# Fitting a helical minibinder to a CdiI immunity protein

How do you cover a surface where acidic side chains lie among aromatic rings and a methionine? Burying nonpolar groups is generally favorable, but stripping water from the charges beside them has a cost. That is the problem at this site on our target, a CdiI immunity protein domain-containing protein from Enterobacterales.

Here is the target sequence: MIEIVSGARILRLSPFERENTPDTPEYDWINTYIEYQLPELKTQFQASFTAGELADLKSDLSAMYQCLLDETDHQDIVFESMENQLNIHFINILHGSVAIELTLRPENSAESVIVKDSFGIDQSYFPALLSGLDEMIHWGK

And here is our 64-residue starting binder: SQNERDLREFERLLPIAFEAYKRYGEGSKMRELFKFIAKVEDKELRDALFAEADAALEEAKRLR

In silico complex, binder last:
């Protein structure tokens, strides 16, 4: 499970099922409940991710975390899920801060409502985020 | 042959999935395409189709 709490905002990703692909586990699907809450809005839906795309994100965030600890810059990270339901941009800004630009599509269709928001995190969020990604990548194995 | 039928279906699904993704942000056809490839019995064909679909997806993301 991944949980990000930034002020009044809560983003939660809870894996619940793995669909295996023979001989190519990077294309296994991790079925996930997504919750996003703030005082004005609450949304809750299902989305699916391949283990490979989550592993790529974890690799990029691991490198960014090291740069935050070293007080050096890292290139922005752009995650766009295969079904286009969860898009997150991680933008490194000065003094160990990371800006998050979030786009959610509760349905995997072009007619989905689109939720866009932004918030900040810092380097202290990364251990739990990386651990949560690892748990999702290995879910149901 | 089964490989010929699988390749024909892939050739039908691929442009649908990537046109919908590129033009409209429609993700439902991507899942359908990748799940179809996962069912291809011949491992060498399956691997080749995954590689082609993944490369095209990355291109579609870059073009959006």
């Amino acid at each position: 499970m991944i949980e990000i709490v930034s002020g009044a905002r809560i983003l939660r990703l809870s894996p619940f099922e793995r669909e295996n692909t023979p001989d190519t586990p990077e294309y296994d699907w991790i079925n996930t409940y997504i919750e996003y809450q703030l005082p004005e809005l609450k949304t809750q839906f299902q989305a699916s991710f391949t283990a490979g795309e989550l592993a790529d994100l974890k690799s990029d965030l691991s490198a960014m975390y090291q740069c935050l600890l070293d007080e050096t810059d890292h290139q922005d990270i752009v995650f766009e899920s295969m079904e286009n339901q969860l898009n997150i941009h991680f933008i490194n800004i000065l003094h160990g801060s990371v800006a998050i630009e979030l786009t959610l599509r509760p349905e995997n269709s072009a007619e989905s409502v689109i939720v866009k928001d932004s918030f900040g995190i810092d380097q202290s969020y990364f251990p739990a985020l990386l651990s949560g990604l690892d748990e999702m990548i290995h879910w149901g194995k | 042959s089964q490989n010929e039928r699988d390749l024909r279906e892939f050739e039908r699904l691929l442009p649908i999935a990537f046109e919908a993704y590129k033009r409209y942000g429609e993700g439902s056809k991507m899942r359908e395409l990748f799940k179809f490839i996962a069912k291809v019995e011949d491992k060498e064909l399956r691997d080749a189709l995954f590689a082609e679909a993944d490369a095209a997806l990355e291109e579609a993301k870059r073009l959006r």

Every structure and outcome is a computed prediction of the interface, untested by experiment.

The binder has three helices. Its second faces target Glu19, Trp29, Met82 and Glu83, its third runs past target Asp23, Tyr27 and Glu80, and the loop after its first meets target Asn84, Ser109 and Ala110. Each mutant is made from the best design so far and compared with it. Residues belong to the binder unless I assign them to the target.

## Gly25→Glu and Arg64→Val

Gly25, in that loop, hydrogen-bonds through its backbone to target Asn84, while the terminal Arg64 grazes target Glu80 and Asn84. The mutant underperforms badly in silico. The backbone bond survives and Val64 makes no lasting contact, so the contacts explain little. Perhaps the loop needs glycine's flexibility.

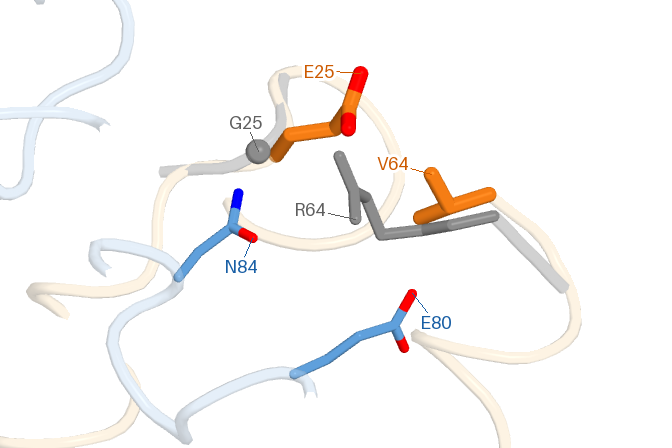
Gly25→Glu and Arg64→Val near target Glu80 and Asn84, with old side chains gray, new ones orange and target residues blue. These views use one predicted model apiece and draw its polar contacts as dashes; only those that persist from model to model count as bonds in the text.

## Arg31→Asn

From helix 2, Arg31 forms salt bridges with target Glu19 and Glu83, leans on target Trp29 and hydrogen-bonds to target Ser48. Asparagine underperforms here. It reaches only target Glu83, which suggests that this acidic patch rewards length and positive charge.

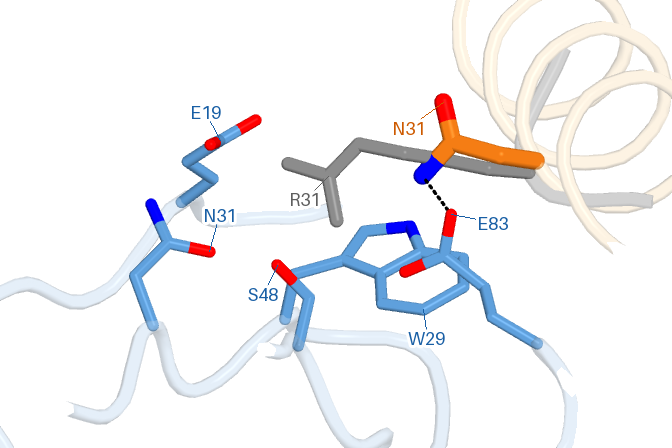
Arg31→Asn among target Glu19, Trp29, Ser48 and Glu83.

## Tyr21→His, Glu26→Leu, Arg31→Asp and Phe50→Tyr

Alongside the salt-bridging Arg31, we change Tyr21 (helix 1, against target Asn84), Glu26 (loop, against target Ser109 and Ala110) and Phe50 (helix 3, against target Thr21 and Tyr27). This set underperforms severely, and the binder cannot be placed reliably. An aspartate facing glutamates may be repelled, though no mutation is isolated.

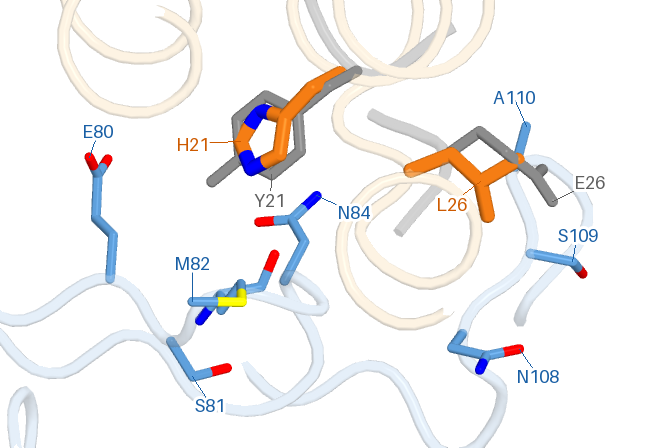
Glu26→Leu and Tyr21→His, laid onto the earlier pose near target Asn84, Ser109 and Ala110.

## Tyr21→Lys and Phe34→Leu

Tyr21 touches target Asn84, and Phe34, on helix 2, lies against target Tyr27 and Met82. In silico, the pair underperforms by a wide margin. No dependable arrangement emerges, and losing either ring could be responsible.

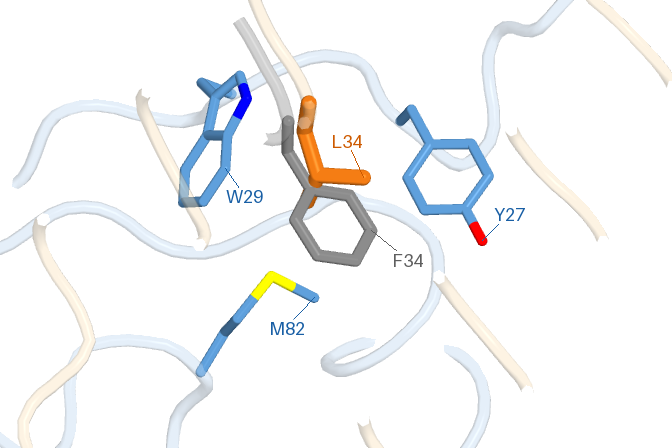
Phe34→Leu beside target Tyr27, Trp29 and Met82.

## Phe34→Val and Phe50→Asn

Both phenylalanines touch target Tyr27, from different helices. Replacing them gives a mutant that greatly underperforms. Val34 now meets target Trp29 and Met82, while Asn50 keeps target Tyr27 but loses target Thr21. The smaller side chains probably bury less nonpolar surface.

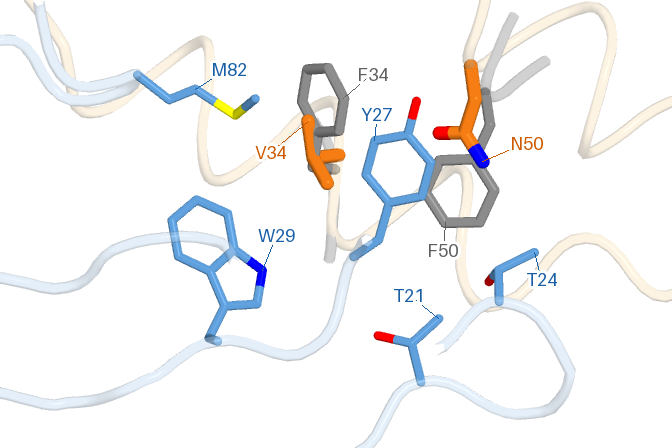
Phe34→Val and Phe50→Asn with target Thr21, Tyr27, Trp29 and Met82.

## Arg31→Lys

We return to Arg31, which bridges target Glu19 and Glu83. Lysine outperforms it in silico, and we carry it forward. Lys31 keeps its contacts with target Glu19, Trp29 and Ser48, adds a hydrogen bond to target Asn31, and trades the salt bridge with target Glu83 for a bond from its own backbone. Elsewhere, Tyr24 meets target Ala110 and Met30 meets target Met82. A compact ammonium group may fit this spot better than a broad guanidinium.

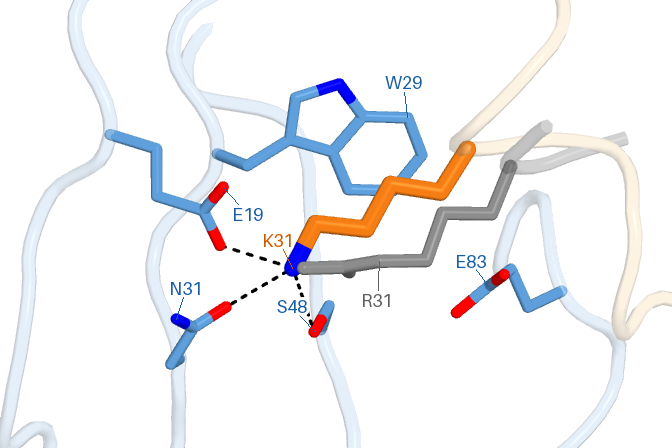
Arg31→Lys among target Glu19, Trp29, Asn31, Ser48 and Glu83.

## Asp47→Ser and Asp54→Glu

On helix 3, Asp47 has no persistent partner, and Asp54 hydrogen-bonds to target Tyr27. This mutant outperforms the best design so far, so both mutations stay. Glu54 keeps the bond and also rests against that tyrosine, although Glu26 loses its bond to target Ala110. The extra methylene plausibly helps, but so might removing Asp47's charge.

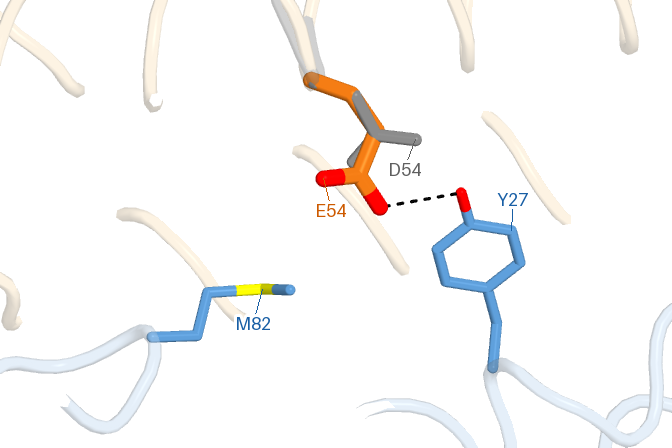
Asp54→Glu beside target Tyr27 and Met82.

## Phe34→Lys

Now Phe34 changes alone, at its seat against target Tyr27 and Met82. The mutant underperforms drastically, with no trustworthy placement. Most likely, a charged chain cannot replace a ring on this nonpolar patch.

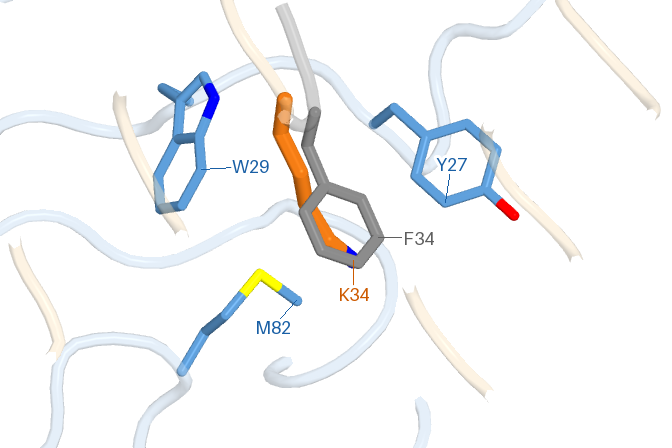
Phe34→Lys beside target Tyr27, Trp29 and Met82.

## Tyr24→Val and Lys61→Asn

Tyr24, on helix 1, touches target Ala110, and Lys61, on helix 3, hydrogen-bonds to the backbone of target Glu80. Together the mutations underperform. Val24 retains its contact, but Asn61 only brushes the glutamate, and Lys31 loses its backbone bond to target Glu83. Shorter reach may cost more than new hydrogen bonds elsewhere repay.

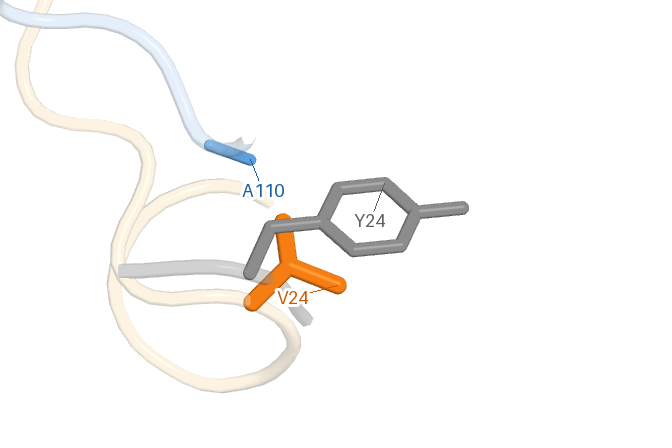
Tyr24→Val next to target Ala110.

## Met30→Tyr, Phe50→Tyr, Leu57→Phe and Arg64→Thr

Met30 (helix 2) and Leu57 (helix 3) touch target Met82, Phe50 now touches target Thr24 and Tyr27, and Arg64 sits near the like-charged target Arg105. The result underperforms heavily in silico. Tyr50 gains a hydrogen bond to target Thr24 and Thr64 disengages. Phe57 holds target Met82, but Tyr30 hardly reaches it, so poorer packing there is one possible cause.

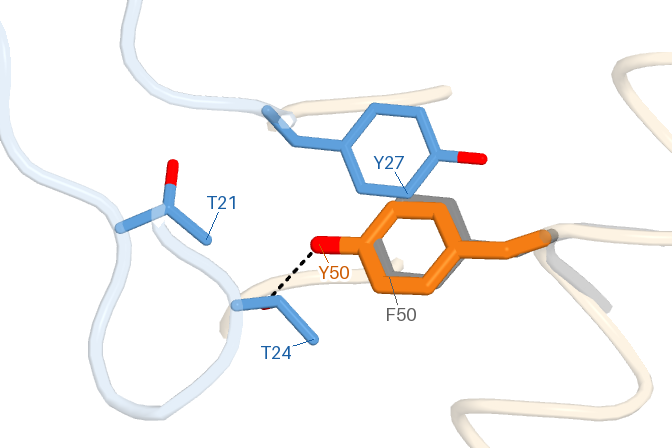
Phe50→Tyr with target Thr21, Thr24 and Tyr27.

## Ala38→Lys

Ala38, on helix 2, sits against target Thr21. Lysine here underperforms sharply. It adds contact with target Trp29, but Lys31 loses target Glu19 and Asn31, and Met30 leaves target Met82. The long, charged newcomer seems to disturb Lys31's network.

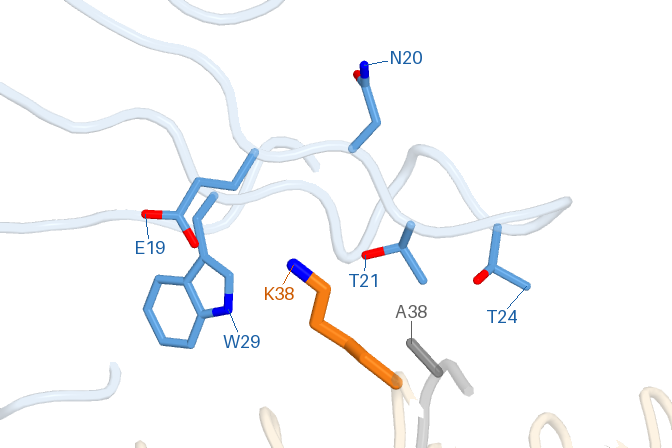
Ala38→Lys near target Glu19, Thr21 and Trp29.

## Lys22→Arg, Met30→Phe, Lys31→Arg and Ile37→Thr

Lys22 (helix 1) and Ile37 (helix 2) lack regular target contacts, Met30 touches target Met82, and Lys31 pairs with target Glu19. The combination underperforms. Arg31 bridges target Glu19 and Glu83, but Phe30 loses the methionine, and the other two stay uninvolved. Arginine already trailed lysine on its own, so it probably contributes.

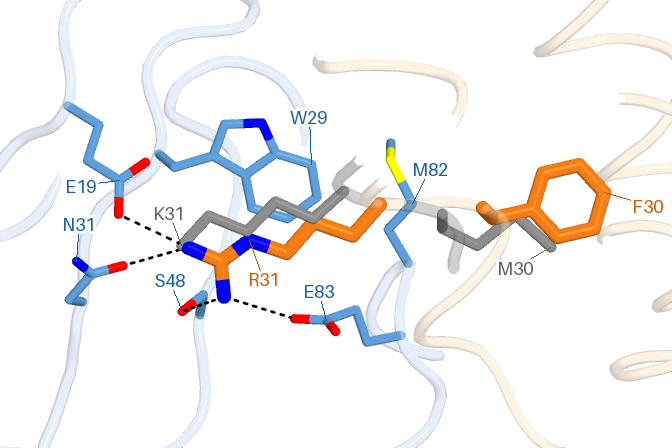
Lys31→Arg and Met30→Phe with target Glu19, Trp29, Met82 and Glu83.

## Tyr24→Asn, Glu26→Asn, Lys31→Arg and Leu57→Arg

Tyr24 and Glu26 meet target Ala110, Lys31 occupies the acidic patch, and Leu57 touches target Met82. This mutant underperforms by a long way. Asn24 and Arg57 gain hydrogen bonds, and Arg31 a salt bridge, yet Asn26 loses target Ala110 and Met30 loses target Met82. A charge beside that methionine may be part of the cost.

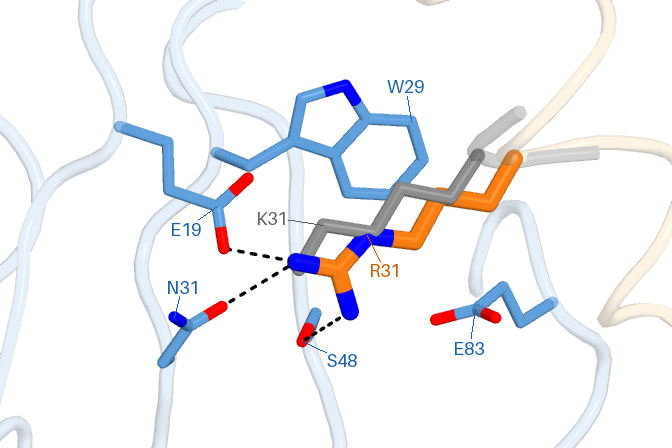
Lys31→Arg among target Glu19, Trp29, Asn31 and Glu83.

## Lys31→Ser, Phe34→Tyr, Glu54→Tyr and Arg64→Tyr

Lys31 pairs with target Glu19, Phe34 and Glu54 contact target Tyr27, and Arg64 lies near target Arg105. In silico, the mutant underperforms severely, and its position on the target is uncertain. Losing Lys31's charge is a reasonable suspect, though the tyrosines may also matter.

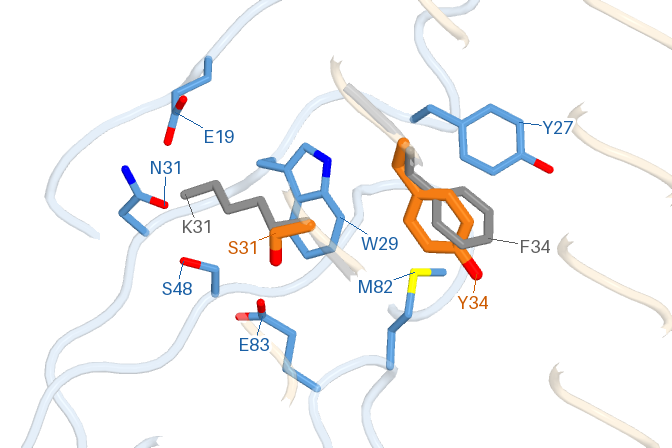
Lys31→Ser and Phe34→Tyr, laid onto the earlier pose near target Glu19, Tyr27, Trp29 and Met82.

## Arg8→Ala, Glu11→Arg, Pro15→Gly and Ala20→Ser

All four positions lie on helix 1, without sustained target contact. The mutant outperforms the best design so far, and we keep the whole set. The new residues also stay off the target, while Glu26 gains contact with target Asn108 and Lys31 swaps its backbone bond to target Glu83 for packing. These shifts hardly explain the gain, which may come indirectly through the fold.

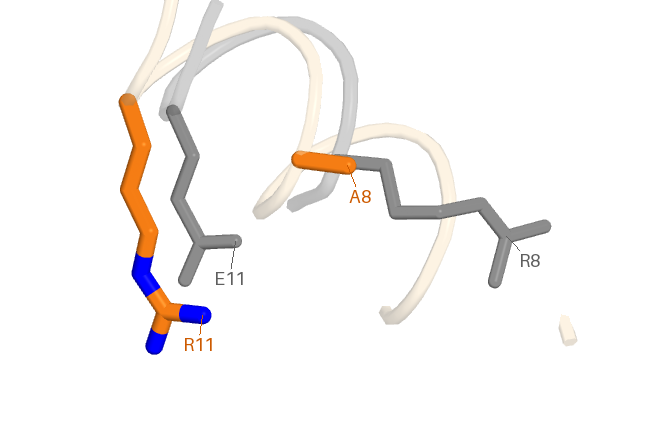
Arg8→Ala and Glu11→Arg, with no target residue near enough to draw.

## Glu26→Tyr and Glu54→Ile

Glu26 lies along target Asn108, Ser109 and Ala110, and Glu54 hydrogen-bonds to target Tyr27. The pair underperforms greatly. Tyr26 adds a hydrogen bond to target Asn108, while Ile54 touches target Tyr27 without bonding to it. That lost bond may matter, but we cannot separate the mutations.

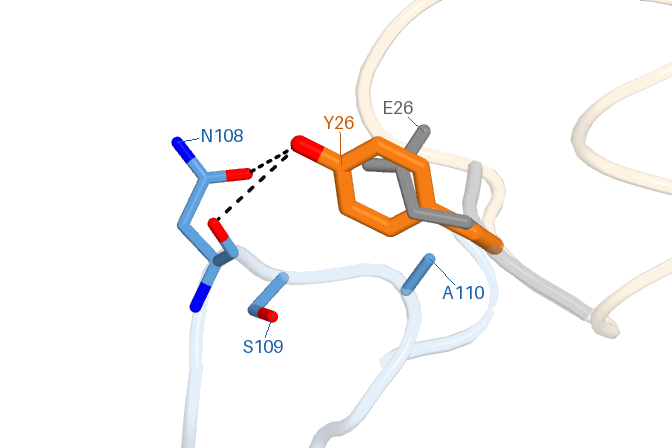
Glu26→Tyr along target Asn108, Ser109 and Ala110.

## Leu14→Val, Gly15→Pro, Lys31→Arg and Ser47→Asp

Only Lys31 engages the target, at the acidic patch; Leu14 and Gly15 on helix 1 and Ser47 on helix 3 do not. The mutant underperforms by a large margin in silico. Arg31 keeps similar partners, but Arg46 loses its salt bridge to target Asp23, and Gly25 its bond to target Arg105. Valine and proline may strain helix 1, adding to arginine's disadvantage.

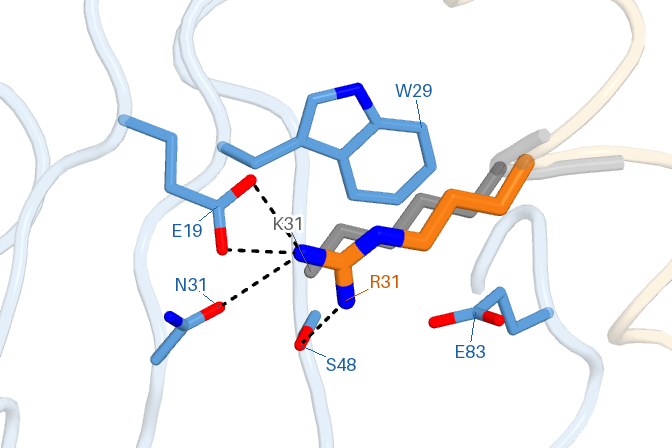
Lys31→Arg with target Glu19, Trp29, Asn31, Ser48 and Glu83.

## What this target asks of a binder

The best design overall carries Arg8→Ala, Glu11→Arg, Pro15→Gly, Ala20→Ser, Arg31→Lys, Asp47→Ser and Asp54→Glu. It far outperforms the start in silico, and its interface is predicted with confidence.

Here is its sequence: SQNERDLAEFRRLLGIAFESYKRYGEGSKMKELFKFIAKVEDKELRSALFAEAEAALEEAKRLR

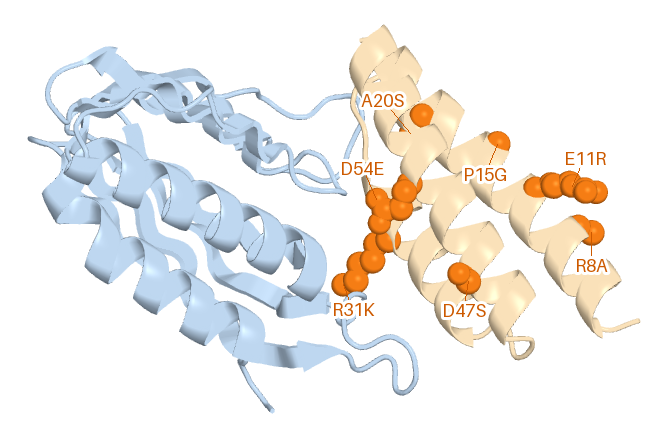
The final complex, with the target pale blue, the binder pale orange and side chains that differ from the start as orange spheres.

The clearest lessons come from single mutations. The predictions favor lysine at binder position 31, ahead of arginine and asparagine, reaching target Glu19, Asn31 and Ser48. They favor phenylalanine over lysine at 34, against target Tyr27 and Met82, and a small alanine over lysine at 38, against target Thr21.

More tentatively, since these positions change only in groups, they favor Phe50 and the hydrogen-bonding Glu54 at target Tyr27, with nonpolar Met30 and Leu57 near target Met82. Around the rim, they favor keeping Tyr21, Tyr24, Gly25, Glu26 and Lys61. Lys35 and Arg46 supply modelled salt bridges to target Glu19 and Asp23, but are never varied.

The predictions disfavor removing the positive charge at 31, putting a charge on the nonpolar patch, and crowding position 38. New hydrogen bonds alone do not ensure a better predicted interface, and residues that never touch the target can still improve it.